# Reading a nanobody interface against a scorpion venom gland protein

Our target is a putative venom gland protein from the scorpion Megacormus gertschi, possibly just one domain of it. The site spans helices and loops, and it mixes acidic side chains with aromatic and aliphatic ones.

Here is the target: MKVFLTAALIAFVCATTQAFTDKETHEMFCSIPDPLAARWIDCIIKDAPESISKITGIIFECVDKYWEVTGPGDSILGVICYPEIVEDPNVKDCVEEKGKDLPHPSTEELQSMEEKIGPCFASAK

And here is the starting nanobody: QVQLVESGGGSVQAGGSLRLSCAASGTIPSTYVFGWFRQAPGKEREGVAALRSSDGKTYYADSVKGRFTVSLDNAKNTVYLQMNSLKPEDTALYYCAAENRRYLSRNVNYPYQYWGQGTQVTVSA

Modelled complex:
Amino acid sequence: MKVFLTAALIAFVCATTQAFTDKETHEMFCSIPDPLAARWIDCIIKDAPESISKITGIIFECVDKYWEVTGPGDSILGVICYPEIVEDPNVKDCVEEKGKDLPHPSTEELQSMEEKIGPCFASAK
Amino acid sequence: QVQLVESGGGSVQAGGSLRLSCAASGTIPSTYVFGWFRQAPGKEREGVAALRSSDGKTYYADSVKGRFTVSLDNAKNTVYLQMNSLKPEDTALYYCAAENRRYLSRNVNYPYQYWGQGTQVTVSA
Repeated sequence: MKVFLTAALIAFVCATTQAFTDKETHEMFCSIPDPLAARWIDCIIKDAPESISKITGIIFECVDKYWEVTGPGDSILGVICYPEIVEDPNVKDCVEEKGKDLPHPSTEELQSMEEKIGPCFASAK
Repeated sequence: QVQLVESGGGSVQAGGSLRLSCAASGTIPSTYVFGWFRQAPGKEREGVAALRSSDGKTYYADSVKGRFTVSLDNAKNTVYLQMNSLKPEDTALYYCAAENRRYLSRNVNYPYQYWGQGTQVTVSA
């Protein structure tokens, strides 16, 4: 359950869910082996527009502060798939505070991220 | 359903060593995190050490780092706490804890689902 999704998490989820529901997004990343999912996400966010890369950076910073993660993809996987991460008040508060003044990514920026989903999956294998 | 049974507590002089054991039984998936906690009279329970069973990654409270070592014997489903250079302030009831979770918290006080009944450690000056 996505209680208190931050603007930062919502922006990343929106980038991946313009073509998919929240349920479809969870099934996409949470039903495959974690190392593959983390590499897939790392590929999607690589060289992202600044508006998106600031958000993914904040997620990584906030999750890594309280939980051992291997990188940005692993931290985002945690937020999408693992209740211990997404429901941690410390992580939520950190992301909300650091992300509260960030501009919303444009529709074009979100669409560019969506276009990476397929190619990045092939590459992450 | 996991049952945890601690043993190995006792009395020792300051500077001495003790090794605590925590035997885990029941259905134990490979994704368990184990923790050691302690509670001195009149104080709140505090985390001491944590270990992730899947890869053996560990984390320690600052007060015990360098003196205590947590380890796991997978064949016996037993978690150990080796306590060296013991001090009177280490006197407490020591608990083993476990939870099925993917990520290791950097907060050694993070709460766990399953708990043992505790074993007493007394360190005399």

Everything I describe, structures and outcomes alike, is computed rather than measured. Residues are numbered sequentially along each chain, not by an antibody scheme.

The nanobody reaches the site mainly through its CDR3 loop, with CDR2 alongside. At each step, a script makes substitutions in the best binder so far, which I call the parent, and we compare the two.

## 1. Positions 105 and 106

We begin in CDR3, with S to L at position 105 and R to D at position 106. S105 rests against target W67. R106 forms a salt bridge with target D64, hydrogen-bonds to the backbones of D64 and Y66, and lies along Y66, W67 and E68.

Checked in silico, the pair looks like a major downgrade, so we keep the parent. The variant has no reliable placement on the target. An acid facing target D64 plausibly turns attraction into repulsion, but the bulkier leucine could also be responsible.

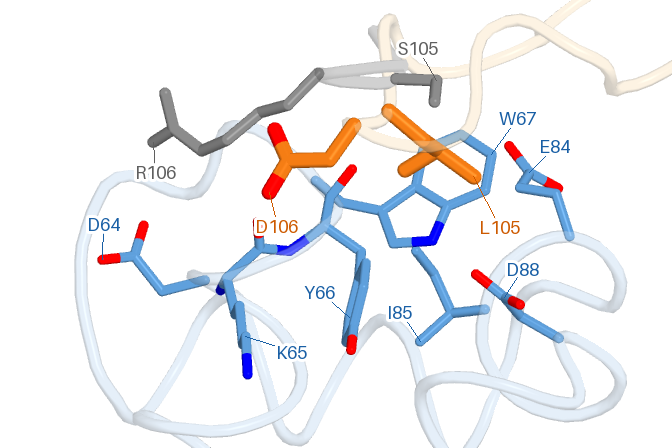
S to L at position 105 and R to D at position 106, laid onto the parent's pose near target D64, Y66 and W67, with old side chains gray, new ones orange and target residues blue. Dashes in these pictures mark polar contacts in a single prediction; a bond that most other predictions lack is treated as absent in the text.

## 2. Positions 57 and 104

Now take K to I at position 57, in CDR2, and L to I at position 104, in CDR3. K57 touches target E68, and L104 pairs with it backbone to backbone.

There is reason to expect stronger binding, and this becomes the parent. Both isoleucines lean on E68, and the backbone bond survives. Binder R102 settles against target D34, while R102 and Y103 lose their backbone bonds to target E84. Branched side chains may fit well against the carbon stem of E68, though this step cannot divide the credit.

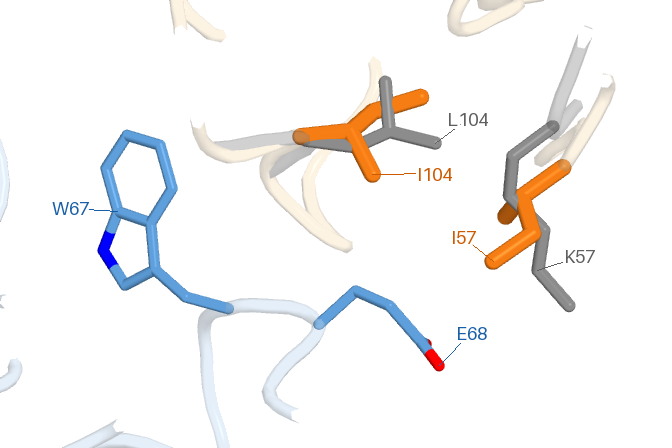
K to I at position 57 and L to I at position 104, with target W67 and E68.

## 3. Position 106

Next comes R to K at position 106. In this parent, the arginine forms salt bridges with both target D64 and E68.

My annotation reads: predicted to bind better. We carry K106 forward. Lysine keeps the D64 salt bridge, the backbone bonds and the contact with target Y66 and W67, but gives up the bridge to E68. Perhaps its smaller charged tip suits D64, although the contacts alone do not explain the gain.

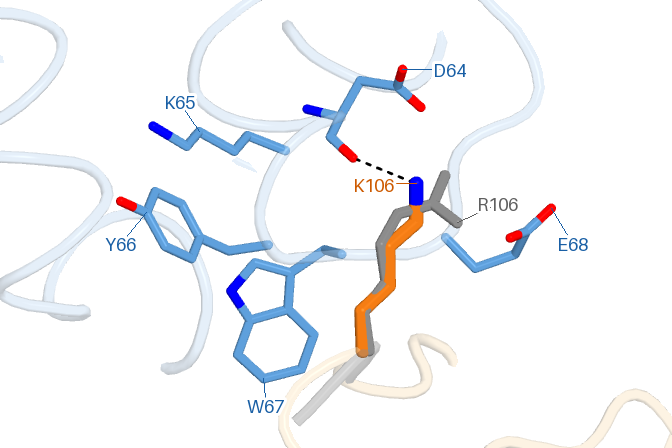
R to K at position 106, with target D64, Y66, W67 and E68.

## 4. Position 107

One residue along, we try N to D at position 107. The asparagine only grazes target Y66.

The way I see it, this is a predicted non-event for binding, and the parent stays. Aspartate grazes Y66 just as lightly, so the added charge probably sits too far out to matter.

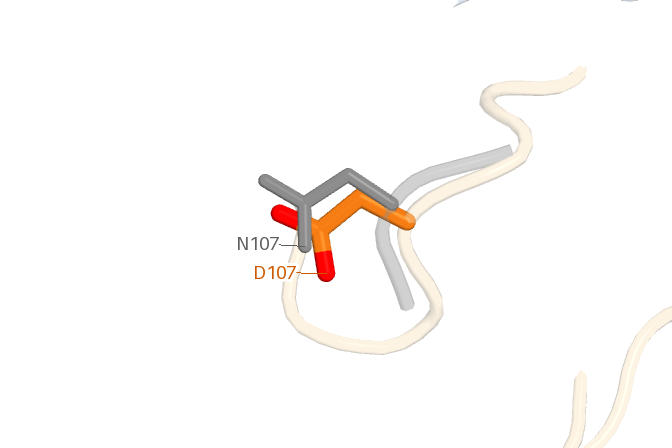
N to D at position 107, with no target residue near enough to draw.

## 5. Position 101

Here the substitution is R to H at position 101, where the CDR3 arginine lies against target E84.

If histidine goes in, the predicted verdict is impairment, so we leave it out. H101 still touches E84, and binder R102 and Y103 regain their backbone bonds to it. Over in CDR2, however, I57 leaves target E68, and Y59 trades a hydrogen bond with E68 for simple contact. The rigid ring may fit less comfortably and shift the binder.

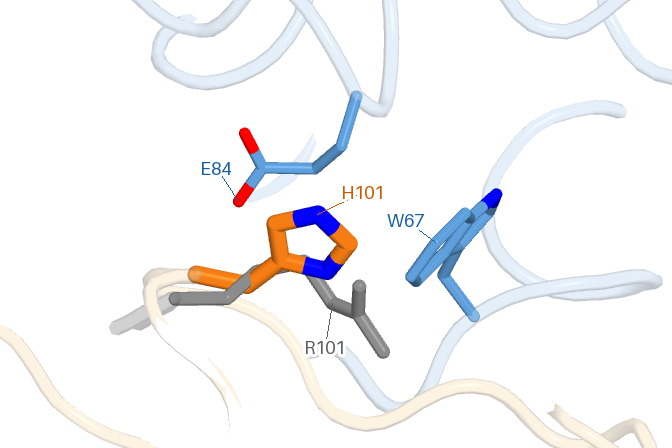
R to H at position 101, with target W67 and E84.

## 6. Position 112

Further down CDR3 we have Y to L at position 112. This tyrosine makes no lasting contact with the target.

In silico, it looks like a wash, and we keep the parent. Leucine stays clear of the target too. Binder Y110 picks up target E84 while R102 loses target Y82, changes that may roughly cancel.

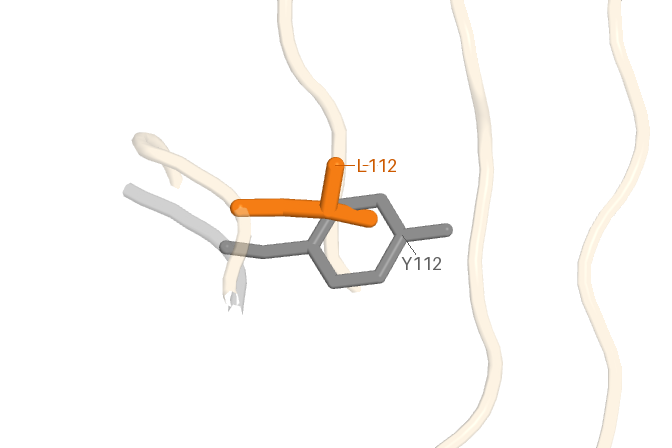
Y to L at position 112, with no target residue within drawing range.

## 7. Positions 53 and 112

This step combines S to A at position 53, in CDR2, with Y to L at position 112. Neither original residue consistently reaches the target.

We can expect binding to be neither stronger nor weaker, so neither is adopted. The replacements also stay off the target, which probably explains the tolerance.

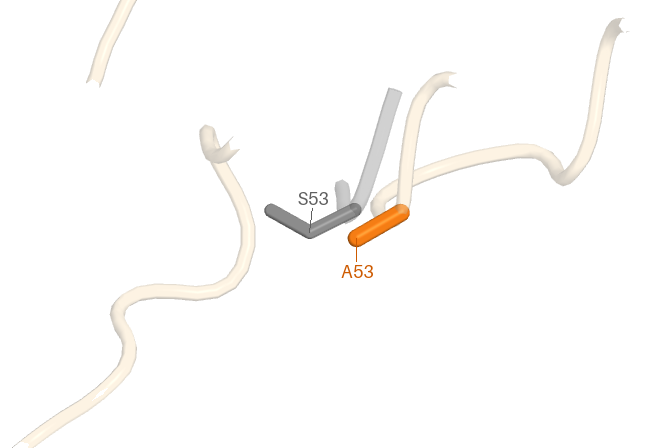
S to A at position 53, with no target residue close enough to show.

## 8. Positions 52 and 110

Consider R to V at position 52 together with Y to F at position 110. R52, in CDR2, just brushes target E68, while Y110, in CDR3, rests on target W67.

The annotation here is a prediction of far worse binding, and the parent stands. F110 keeps W67, but V52 falls out of reach. Binder I57 loses E68, Y59 loses its hydrogen bond there, and R102 loses its salt bridge to target D74, although the backbone bonds to target E84 return. R52 may support its neighbours, but the paired substitutions leave that uncertain.

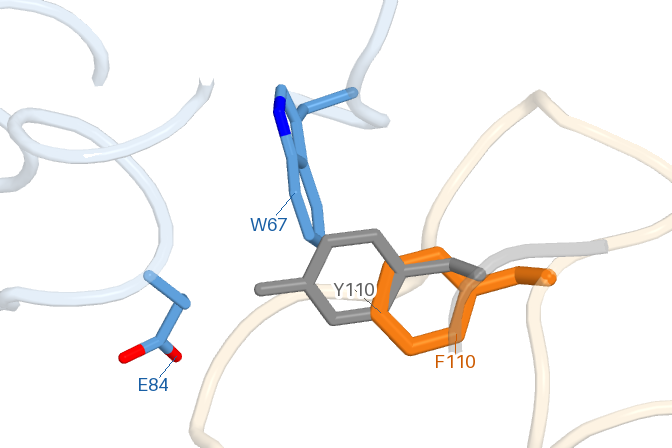
Y to F at position 110, with target W67 and E84.

## 9. Positions 102 and 104

Now we make R to D at position 102 and I to V at position 104. R102 forms salt bridges with target D34 and D74 and touches Y82. I104 holds target E68 by contact and a backbone bond.

As I read the prediction, this is a heavy loss, and we discard it. V104 preserves the E68 interactions. D102 loses the salt bridges and puts negative charge beside D34, and binder Y103 loses its bond to the backbone of target G78. Charge reversal is the likelier cause, though it is not tested alone.

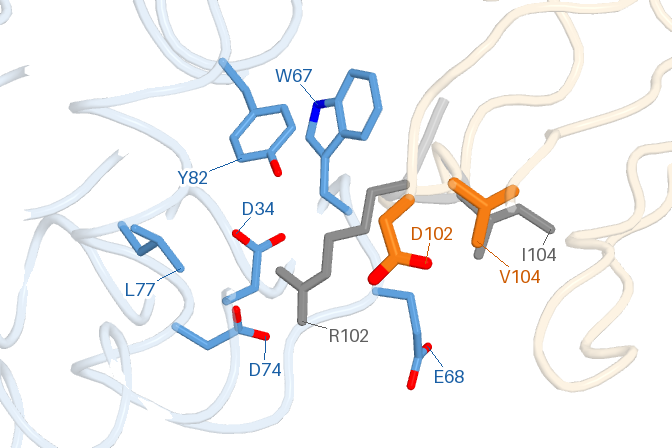
R to D at position 102 and I to V at position 104, with target D34, E68, D74 and Y82.

## 10. Position 59

Back in CDR2, we try Y to W at position 59. The tyrosine hydrogen-bonds to target E68.

With tryptophan introduced, the predicted verdict is no change, and Y59 stays. W59 lies against E68 without the bond. Meanwhile, binder I57 moves from E68 to target T70, and R52 gains a bond to the E68 backbone and a salt bridge with target D74. These may compensate.

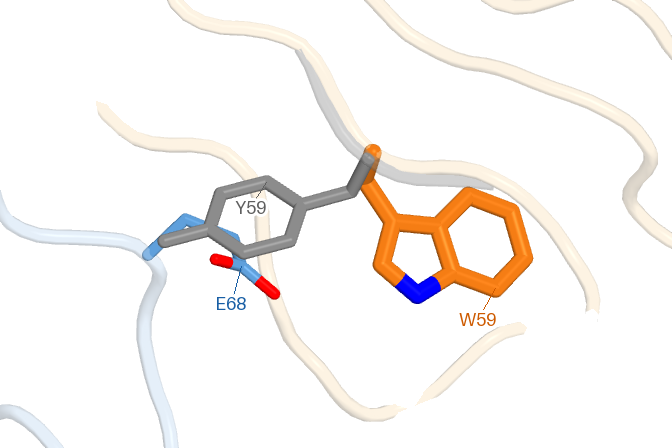
Y to W at position 59 beside target E68, with the parent laid onto the new pose.

## 11. Positions 58 and 101

Next are T to A at position 58 and R to L at position 101. T58, in CDR2, has no regular contact with the target, and R101 lies against target E84.

Checked computationally, the pair looks like an upgrade, and both enter the parent. A58 remains off the target, L101 touches E84, and binder R102 and Y103 recover their backbone bonds to E84. Histidine restored those bonds too, so they cannot be the whole explanation. Leucine may fit without disturbing CDR2, but alanine could also contribute indirectly.

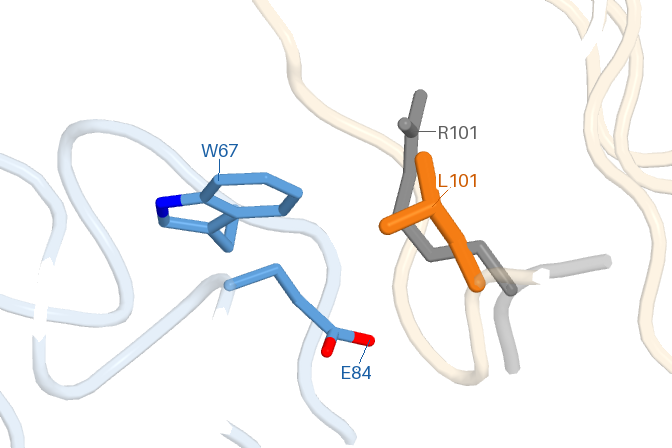
R to L at position 101, with target W67 and E84.

## 12. Position 110

We now take Y to F at position 110 by itself. The tyrosine sits against target W67.

There is reason to expect about the same binding, so we retain Y110. Phenylalanine keeps W67 and adds target E84, while binder L101 gains target W67 and Y82. Against that, R102 loses Y82, the backbone bonds to E84 go, and binder E99 approaches the like-charged E84. The hydroxyl seems dispensable, which points toward position 52 in step 8, although the parent has since changed.

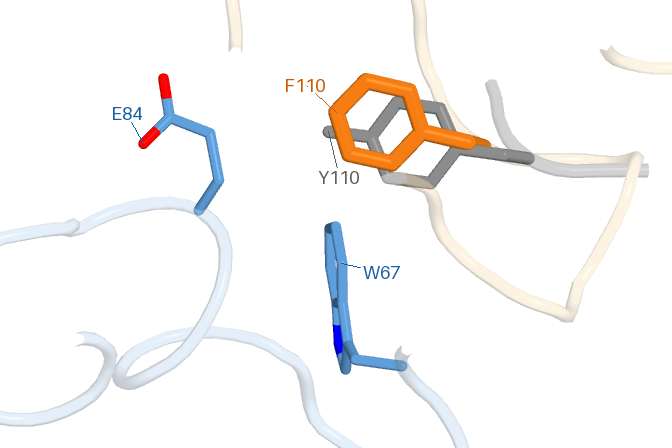
Y to F at position 110, alongside target W67 and E84.

## 13. Positions 103 and 105

This step pairs Y to M at position 103 with S to F at position 105. Y103 nestles among target W67, V69, D74, G78, Y82 and I85, with hydrogen bonds to D74, G78 and E84. S105 touches target W67.

I annotate this as predicted to bind much worse, and we keep the parent. No dependable pose emerges. Methionine may fail to fill the ring's pocket, phenylalanine may crowd W67, or both.

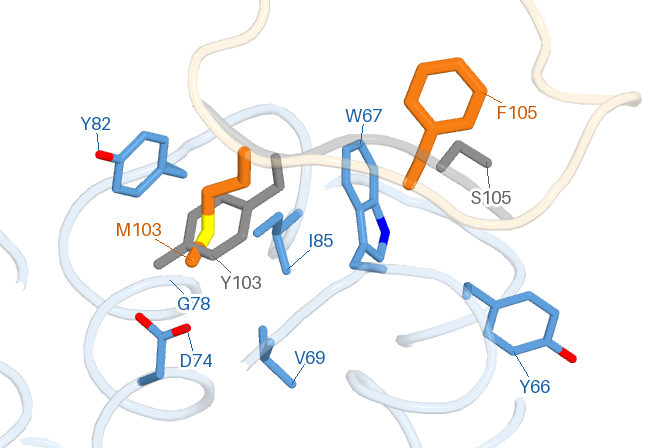
Y to M at position 103 and S to F at position 105, with target W67, V69, D74, G78, Y82 and I85.

## 14. Positions 59 and 104

Here we have Y to R at position 59 and I to N at position 104. Both residues meet target E68, Y59 through a hydrogen bond and I104 through contact and backbone pairing.

To my eye, the model shows a large loss for binding, so neither goes forward. R59 touches E68 without forming a salt bridge, and N104 keeps the old interactions. Binder I57 leaves E68 as K106 reaches it. A more polar rim may suit this spot poorly, but the contacts hardly account for so large a drop.

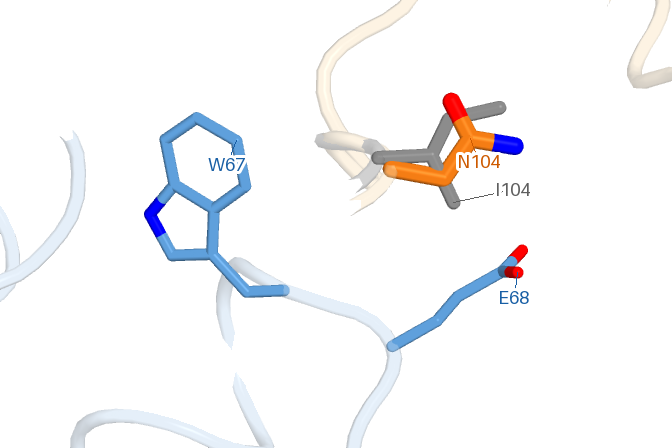
I to N at position 104, with target W67 and E68.

## 15. Position 104

Now comes I to L at position 104, restoring the starting residue. The isoleucine leans on target E68 and bonds to its backbone.

If leucine returns, the computed verdict is no change, and I104 stays. The backbone bond persists while the side-chain contact disappears. That contact therefore seems optional, hinting that position 57 supplied the gain in step 2.

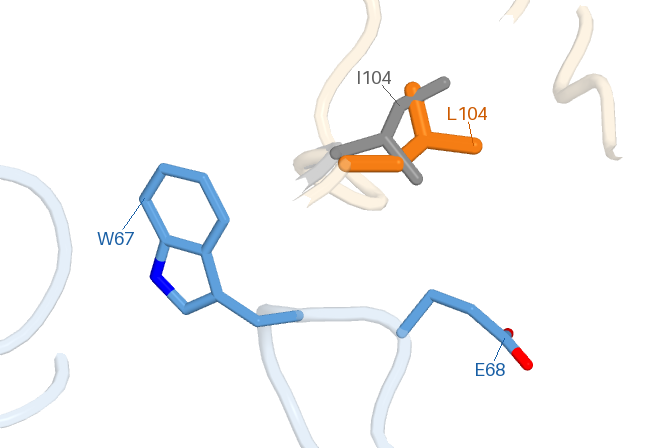
I to L at position 104, with target W67 and E68.

## 16. Position 103

We turn to Y to F at position 103. The tyrosine fills its pocket and hydrogen-bonds to target D74, G78 and E84.

In silico, this looks like an even trade, and we keep Y103. Phenylalanine loses those hydrogen bonds yet still touches target W67, V69, D74, G78, Y82 and I85. I infer that the ring's fit matters more than the hydroxyl.

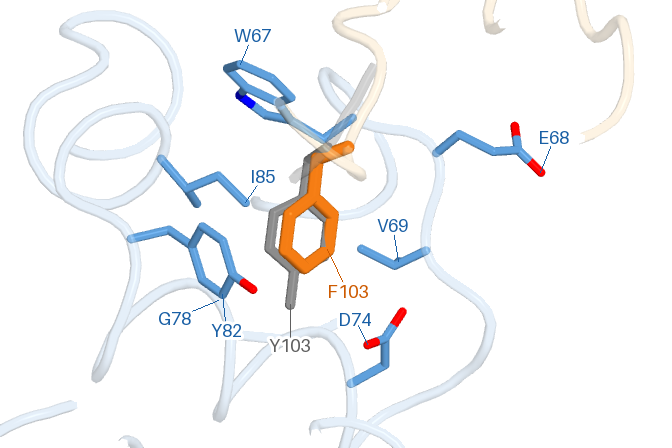
Y to F at position 103, among target W67, V69, D74, G78, Y82 and I85.

## 17. Positions 52 and 59

Take R to L at position 52 with Y to F at position 59. R52 skims target E68, and Y59 hydrogen-bonds to it.

We have reason to expect much weaker binding, and the parent remains. L52 is out of contact, and F59 touches E68 without the bond. Binder I57 slips off E68 while K106 moves onto it. Since tryptophan at 59 gives up the same bond without predicted cost, suspicion falls again on losing R52, though that substitution is never isolated.

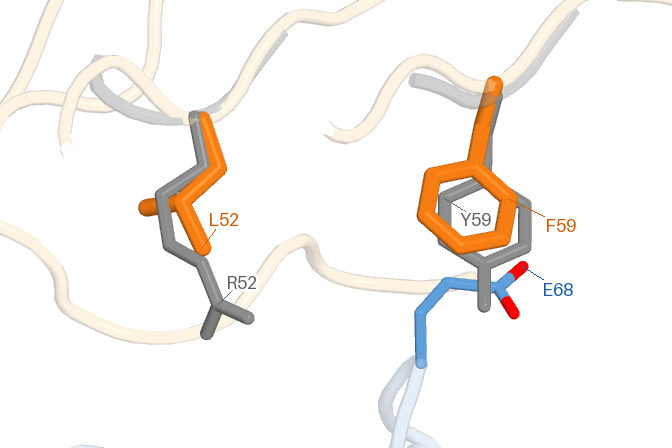
R to L at position 52 and Y to F at position 59 near target E68, with the parent laid onto the new pose.

## What this target wants

The best design is the one from step 11, carrying I57, A58, L101, I104 and K106. It is predicted to bind far better than the start, with a confidently modelled interface.

Here is its sequence: QVQLVESGGGSVQAGGSLRLSCAASGTIPSTYVFGWFRQAPGKEREGVAALRSSDGIAYYADSVKGRFTVSLDNAKNTVYLQMNSLKPEDTALYYCAAENLRYISKNVNYPYQYWGQGTQVTVSA

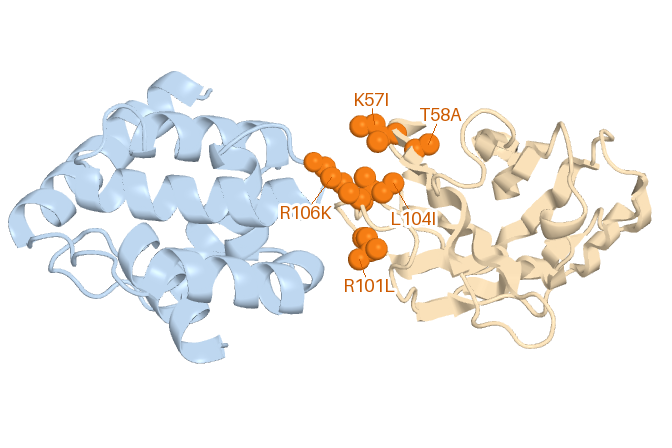
The whole final complex, with the target pale blue, the binder pale orange and side chains that differ from the start as orange spheres.

The predictions favor a CDR3 with an aromatic ring, Y or F, at position 103, filling the pocket around target W67, V69, Y82 and I85. They favor positive charge on either side: R102 for target D34 and D74, and lysine over arginine at 106 for target D64. Position 104 pairs with the backbone of target E68 and accepts I or L. A small S105 and an aromatic residue at 110 sit against target W67. At 101, leucine does well in company with A58, while histidine does poorly.

In CDR2, the predictions favor I57 and either Y or W at 59, near target E68, and they argue for keeping R52 despite its light contact. Positions 53, 107 and 112 tolerate the substitutions tried.

They disfavor acids at 102 or 106, bulk at 105, a non-aromatic residue at 103, an aliphatic one at 52, and R59 combined with N104. All of those warnings come from paired substitutions, so the blame on any single residue remains an inference.